Researcher: The surface this nanobody covers is a mostly helical patch on a Trp family transcriptional regulator from Corynebacterium, mixing hydrophobic, polar and charged side chains.

The target, possibly one domain of the protein, is: MTDYRAVMKLLVQQRSYRQIEQQLGCSHRTISRSNQVLRSLGIRTVDQVLALTDDELDELFVDGRSTGQGDFVPIDFDGGCQEVCV

The starting nanobody is: QVQLVESGGGLVQAGGSLKVSCAASGRTFGINVVAWFRQAPGKEREFVSGIIFRRLTHYADSVKGRFTISRDNTKNTVSLQMDSLKPEDTAVYYCAARDIRDLYPDPFGNLDYWGQGTQVTVSS

Modeller: All structures and binding effects here are computed, not measured, and may be mistaken. Numbering is sequential along each chain, with no antibody scheme. The binder's CDR2 lies against the target's Leu41, Ile43, Leu52 and Leu60, CDR3 covers Val37, Ser40 and Leu41, and CDR1 reaches Glu59. Each mutant is compared with the parent, the best design so far.

Researcher: What does L56S do in CDR2?

Modeller: Predicted binding is reduced. The binder's Leu56 rests against the target's Leu41, Ile43 and Gln48, while serine makes no lasting contact. It is probably too short and polar to cover this largely hydrophobic spot.

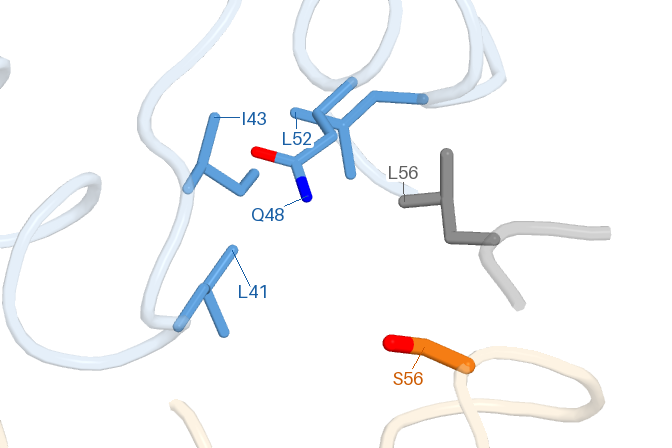
L56S is shown with the old side chain in gray, the new one in orange, and target residues Leu41, Ile43, Gln48 and Leu52 in blue. Only one of the repeated predictions is pictured each time, with dashes for its possible hydrogen bonds; the text follows the consensus of the predictions, so the two can differ.

Researcher: And I52V, in the same loop?

Modeller: Predicted binding is unchanged. Valine is a carbon smaller but still meets the target's Leu41, although the binder's Ile100 loses touch with target Leu60. The parent keeps isoleucine.

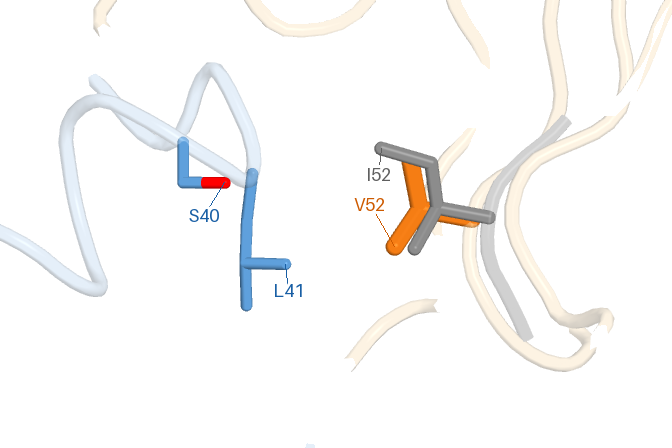
I52V is shown with target Ser40 and Leu41.

Researcher: How does R55H fare?

Modeller: It ranks higher and becomes the parent. Arg55 in CDR2 hydrogen-bonds to the backbone of the target's Ala51. Histidine instead lies against target Ala51 and Glu56 and hydrogen-bonds to that glutamate. A compact polar ring may fit this edge better than a long, flexible chain.

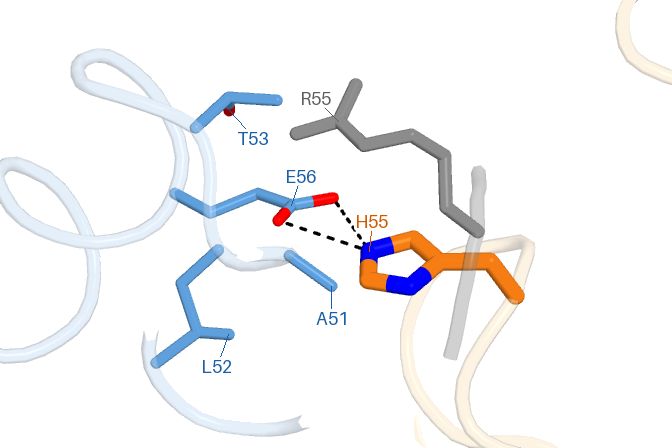
R55H appears beside target Ala51, Leu52, Thr53 and Glu56.

Researcher: What about L103A/D106E/P107A in CDR3?

Modeller: This mutant ranks lower. Leu103 sits on the target's Val37 and Ser40, and Pro107 on Leu41 and Gly42, whereas the alanines only graze the target. Glu106 merely brushes target Arg39. The binder shifts, gaining some CDR2 contacts but losing hydrogen bonds from its Arg98 and Tyr104 to target Ser40. Lost packing is a plausible cause, though the substitutions cannot be separated here.

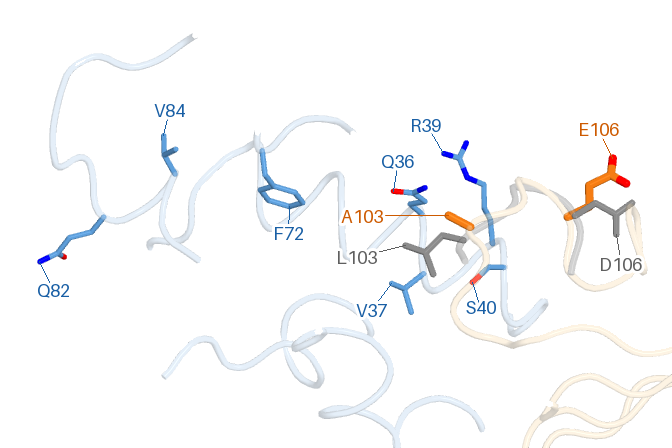
L103A and D106E are shown with target residues including Gln36, Val37, Arg39 and Ser40.

Researcher: What happens with Y104P?

Modeller: Predicted binding is improved, and the proline carries forward. The backbone of Tyr104 in CDR3 hydrogen-bonds to the target's Ser40, and the residue also touches target Val73. Proline, which has no backbone NH to donate, only skims target Arg39 and Ser40. The binder shifts and sheds other contacts too, including Arg98's bond to the Ser40 side chain. Proline might stiffen the loop usefully, but the contacts do not explain the gain.

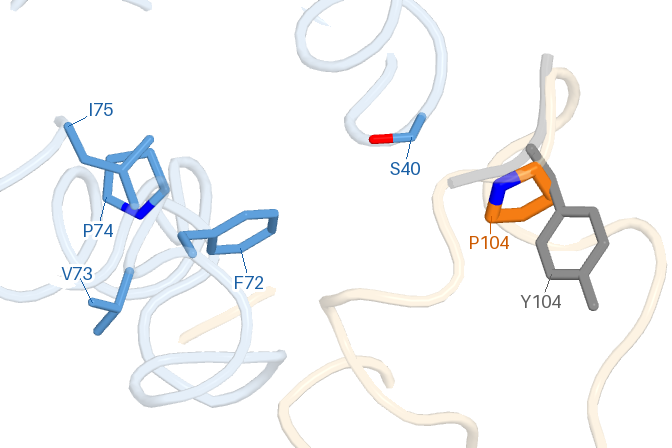
Y104P is shown near target Ser40, Phe72, Val73, Pro74 and Ile75.

Researcher: And I100V/D112A, both in CDR3?

Modeller: The pair ranks higher, making it the new parent. Valine keeps isoleucine's contacts with the target's Glu59 and Leu60, and the binder's Arg101 now settles against Glu59. Position 112 has no stable contact before or after. Removing a negative charge could help against an acidic patch, but neither substitution can be credited alone.

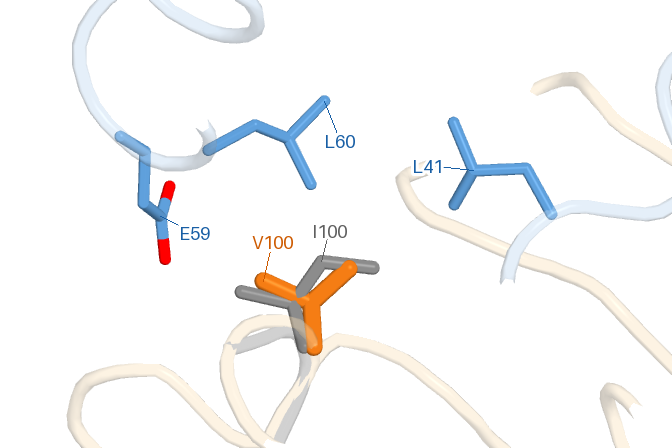
I100V is shown with target Leu41, Glu59 and Leu60, the old binder overlaid on the new pose.

Researcher: What does N32R do in CDR1?

Modeller: It leaves predicted binding unchanged, so asparagine stays. Asn32 hydrogen-bonds to the target's Glu59, and arginine lies along that glutamate and forms a salt bridge. Meanwhile the binder's Arg101 loses its contact with Glu59, and its His58 loses a bond to the backbone of target Leu41. These changes may cancel out.

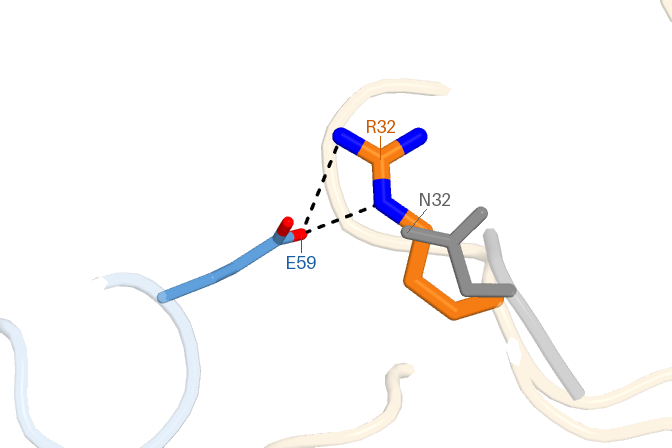
N32R is shown with target Glu59.

Researcher: And F53R in CDR2?

Modeller: Predicted binding is sharply reduced. Phe53 packs against the target's Leu52, Glu56 and Leu60. Arginine forms salt bridges with target Glu56 and Glu59 but leaves both leucines. The binder moves, its Asn32 loses the bond to Glu59, and its His55 loses packing. Charge pairing seems a poor replacement for a ring covering hydrophobic surface.

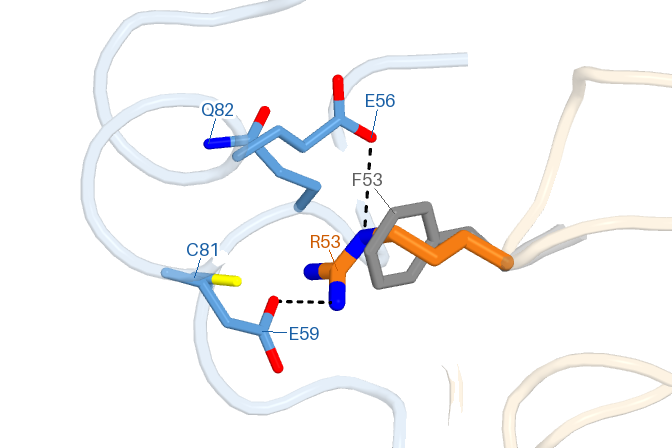
F53R is shown with target residues including Glu56 and Glu59, the old binder laid over the new pose.

Researcher: How does G30I/I52F/D102E compare?

Modeller: It ranks far lower. In CDR1, Ile30 lacks glycine's faint contact with the target's Glu59. In CDR2, Phe52 touches target Ser40 as well as Leu41, and in CDR3, Glu102 loses aspartate's salt bridge to target Arg65. The binder shifts, and its His55 loses its hold on target Ala51, Leu52 and Glu56. The larger ring may push the loop out of place, but any of these substitutions could contribute.

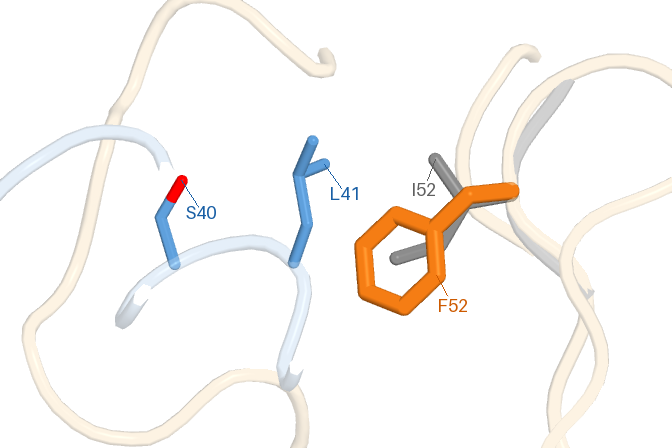
I52F is shown with target Ser40 and Leu41, the old binder superimposed on the new pose.

Researcher: What about R98H in CDR3?

Modeller: Predicted binding is greatly reduced. Arg98 hydrogen-bonds to the backbone of the target's Ser40, while histidine finds no steady partner. The binder's His55 also loses contact with target Leu52. Arginine's reach is probably what allows it to donate to that backbone carbonyl.

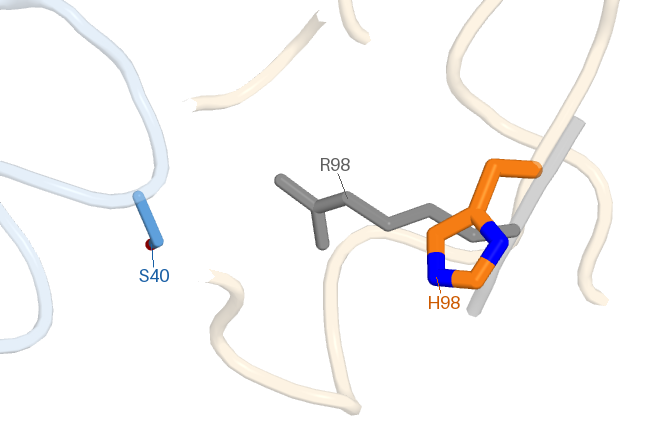
R98H is shown with target Ser40.

Researcher: And D102N?

Modeller: The ranking is about level, and the parent keeps aspartate. Neutral asparagine gives up the salt bridge to the target's Arg65 and gains nothing in its place. That charge pair therefore seems to contribute little.

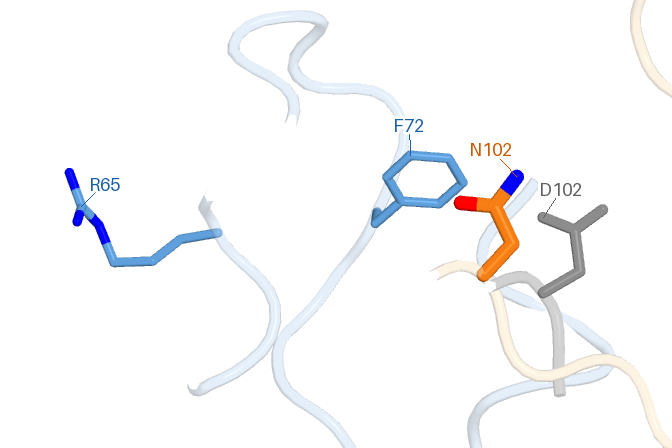
D102N appears with target Arg65 and Phe72.

Researcher: What does P107S do?

Modeller: It ranks lower. The binder's Pro107 rests on the target's Ser40 and Leu41, whereas serine hydrogen-bonds to the backbone of target Arg39, Ser40 and Gly42. Those bonds apparently do not repay the loss of proline's packing or rigidity. This fits the lower rank of the mutant containing Ala107.

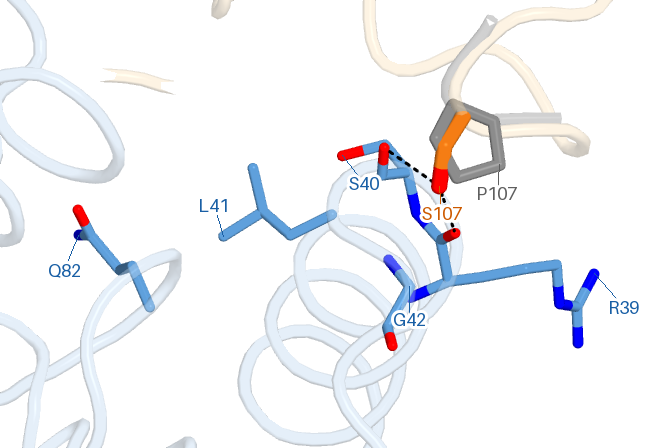
P107S is shown with target Arg39, Ser40, Leu41, Gly42 and Gln82.

Researcher: What about N32R/V34T/H58Y, across CDR1 and CDR2?

Modeller: Predicted binding is improved, and all three carry forward. Arg32 again forms a salt bridge with the target's Glu59, and position 34 makes no lasting contact either way. Tyr58 keeps histidine's hydrogen bond to the backbone of target Leu41 and adds packing against Gly42, where the lack of a side chain leaves room for a ring. The binder's His55 loses its contacts with target Ala51, Leu52 and Glu56. Since N32R alone makes no difference, the gain probably needs one or both of the other substitutions.

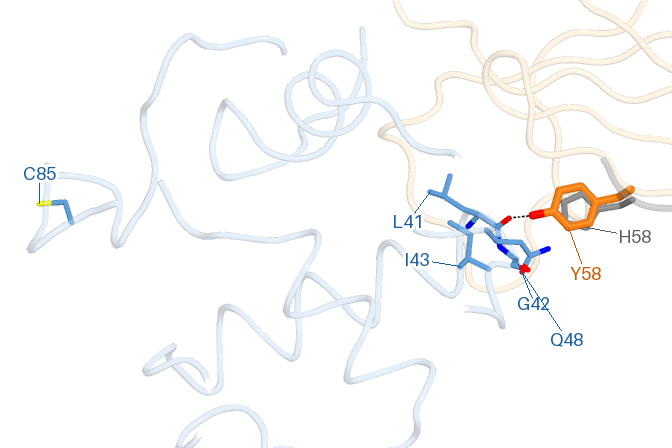
H58Y is shown with target residues including Leu41, Gly42, Ile43 and Gln48.

Researcher: And R101F/P105W in CDR3?

Modeller: Predicted binding is unchanged, so neither is kept. Arg101 and Pro105 only graze the target. Phe101 spreads over target Glu59, Leu60, Gly64 and Arg65, Trp105 leans on target Arg39, and packing grows elsewhere too. The contacts do not explain why this larger footprint brings no gain.

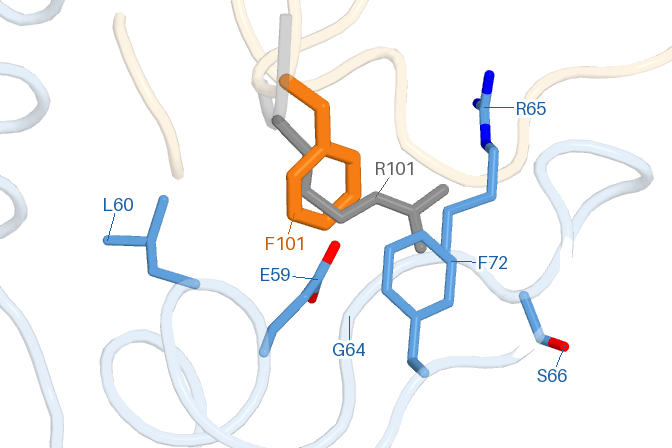
R101F is shown with target residues including Glu59, Leu60, Gly64 and Arg65.

Researcher: How about R101H?

Modeller: It ranks alongside the parent, which keeps arginine. Histidine replaces a glancing contact with the target's Glu59 by a hydrogen bond to its backbone. The position seems to tolerate quite different side chains without favoring any.

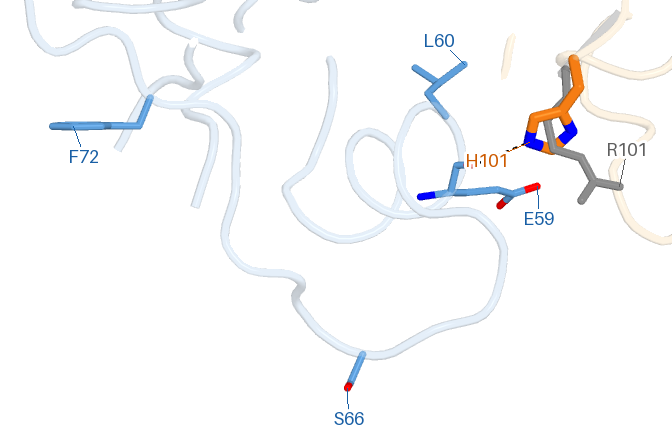
R101H appears with target Glu59, Leu60, Ser66 and Phe72.

Researcher: What does D106E do by itself?

Modeller: Predicted binding stays unchanged, and aspartate remains. The binder's Asp106 has no stable contact, and the longer glutamate just brushes target Arg39 and Ser40. This suggests the alanines are behind the drop with L103A/D106E/P107A, although the parent differs.

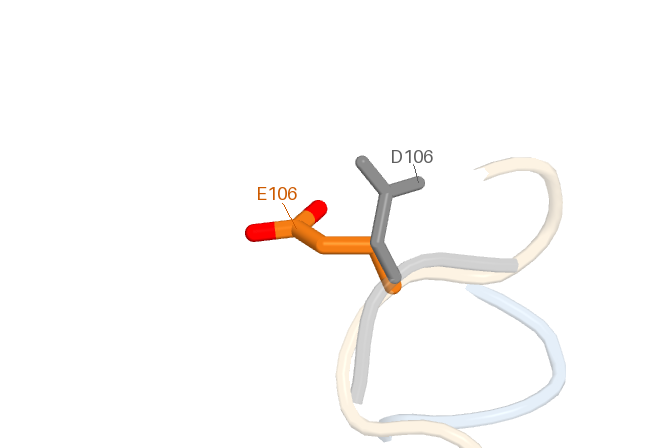
D106E is shown, with no target residue near enough to draw.

Researcher: And N110D, also in CDR3?

Modeller: The ranking holds steady, so it is not adopted. Neither side chain engages the target, and the added charge has no evident partner there.

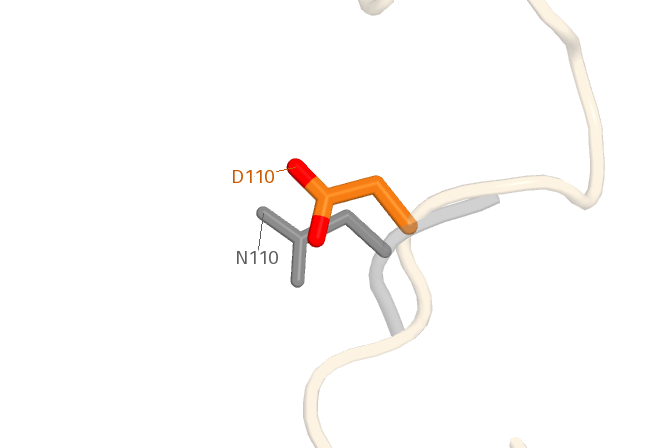
N110D is shown without target residues, as none lies close enough.

Researcher: What about F29L in CDR1?

Modeller: Here too, predicted binding is unchanged and the parent stays. Neither phenylalanine nor leucine makes lasting contact with the target, so the smaller hydrophobic side chain probably alters little at the interface.

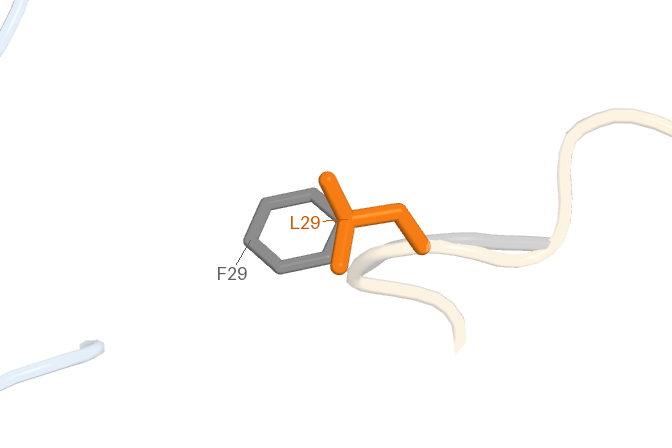
F29L is shown with the old binder overlaid on the new pose and no target residue close enough to draw.

Researcher: Which design ranks highest overall?

Modeller: The one carrying N32R/V34T/R55H/H58Y/I100V/Y104P/D112A. It ranks far higher than the start, and its interface is predicted with confidence.

Its sequence is: QVQLVESGGGLVQAGGSLKVSCAASGRTFGIRVTAWFRQAPGKEREFVSGIIFRHLTYYADSVKGRFTISRDNTKNTVSLQMDSLKPEDTAVYYCAARDVRDLPPDPFGNLAYWGQGTQVTVSS

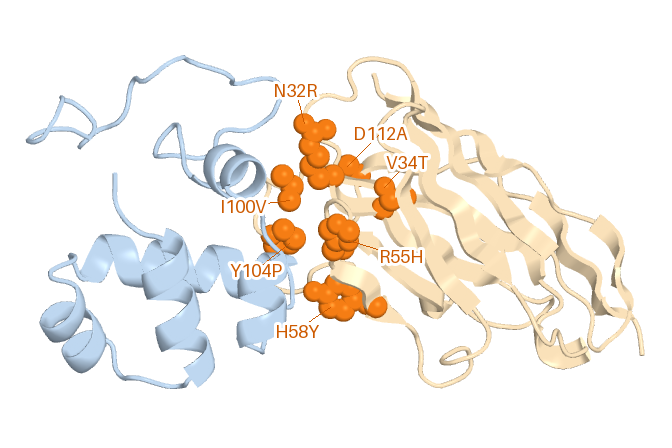
The final complex is shown with the target in pale blue, the binder in pale orange, and side chains that differ from the start as orange spheres.

Researcher: What does this target want from a binder?

Modeller: The predictions favor hydrophobic cover from CDR2: Phe53 over the target's Leu52 and Leu60, Leu56 against Leu41 and Ile43, and isoleucine or valine at 52 on Leu41. In CDR3, they favor Arg98 reaching the backbone of target Ser40 and Pro107 resting on Leu41 and Gly42. The best design also has Leu103 on target Val37, Val100 on Leu60, Tyr58 along the Leu41 and Gly42 backbone, and Arg32 paired with Glu59, though their individual contributions are less certain. His55 and Pro104 each improve predicted binding when introduced, yet neither holds a steady contact in the final model.

The predictions argue against trading the packing at binder positions 53, 56 or 107 for polar or charged side chains, even when new hydrogen bonds or salt bridges form, and against shortening Arg98 to histidine. They give little reason to pursue extra contacts at peripheral positions such as 101, 105 and 106.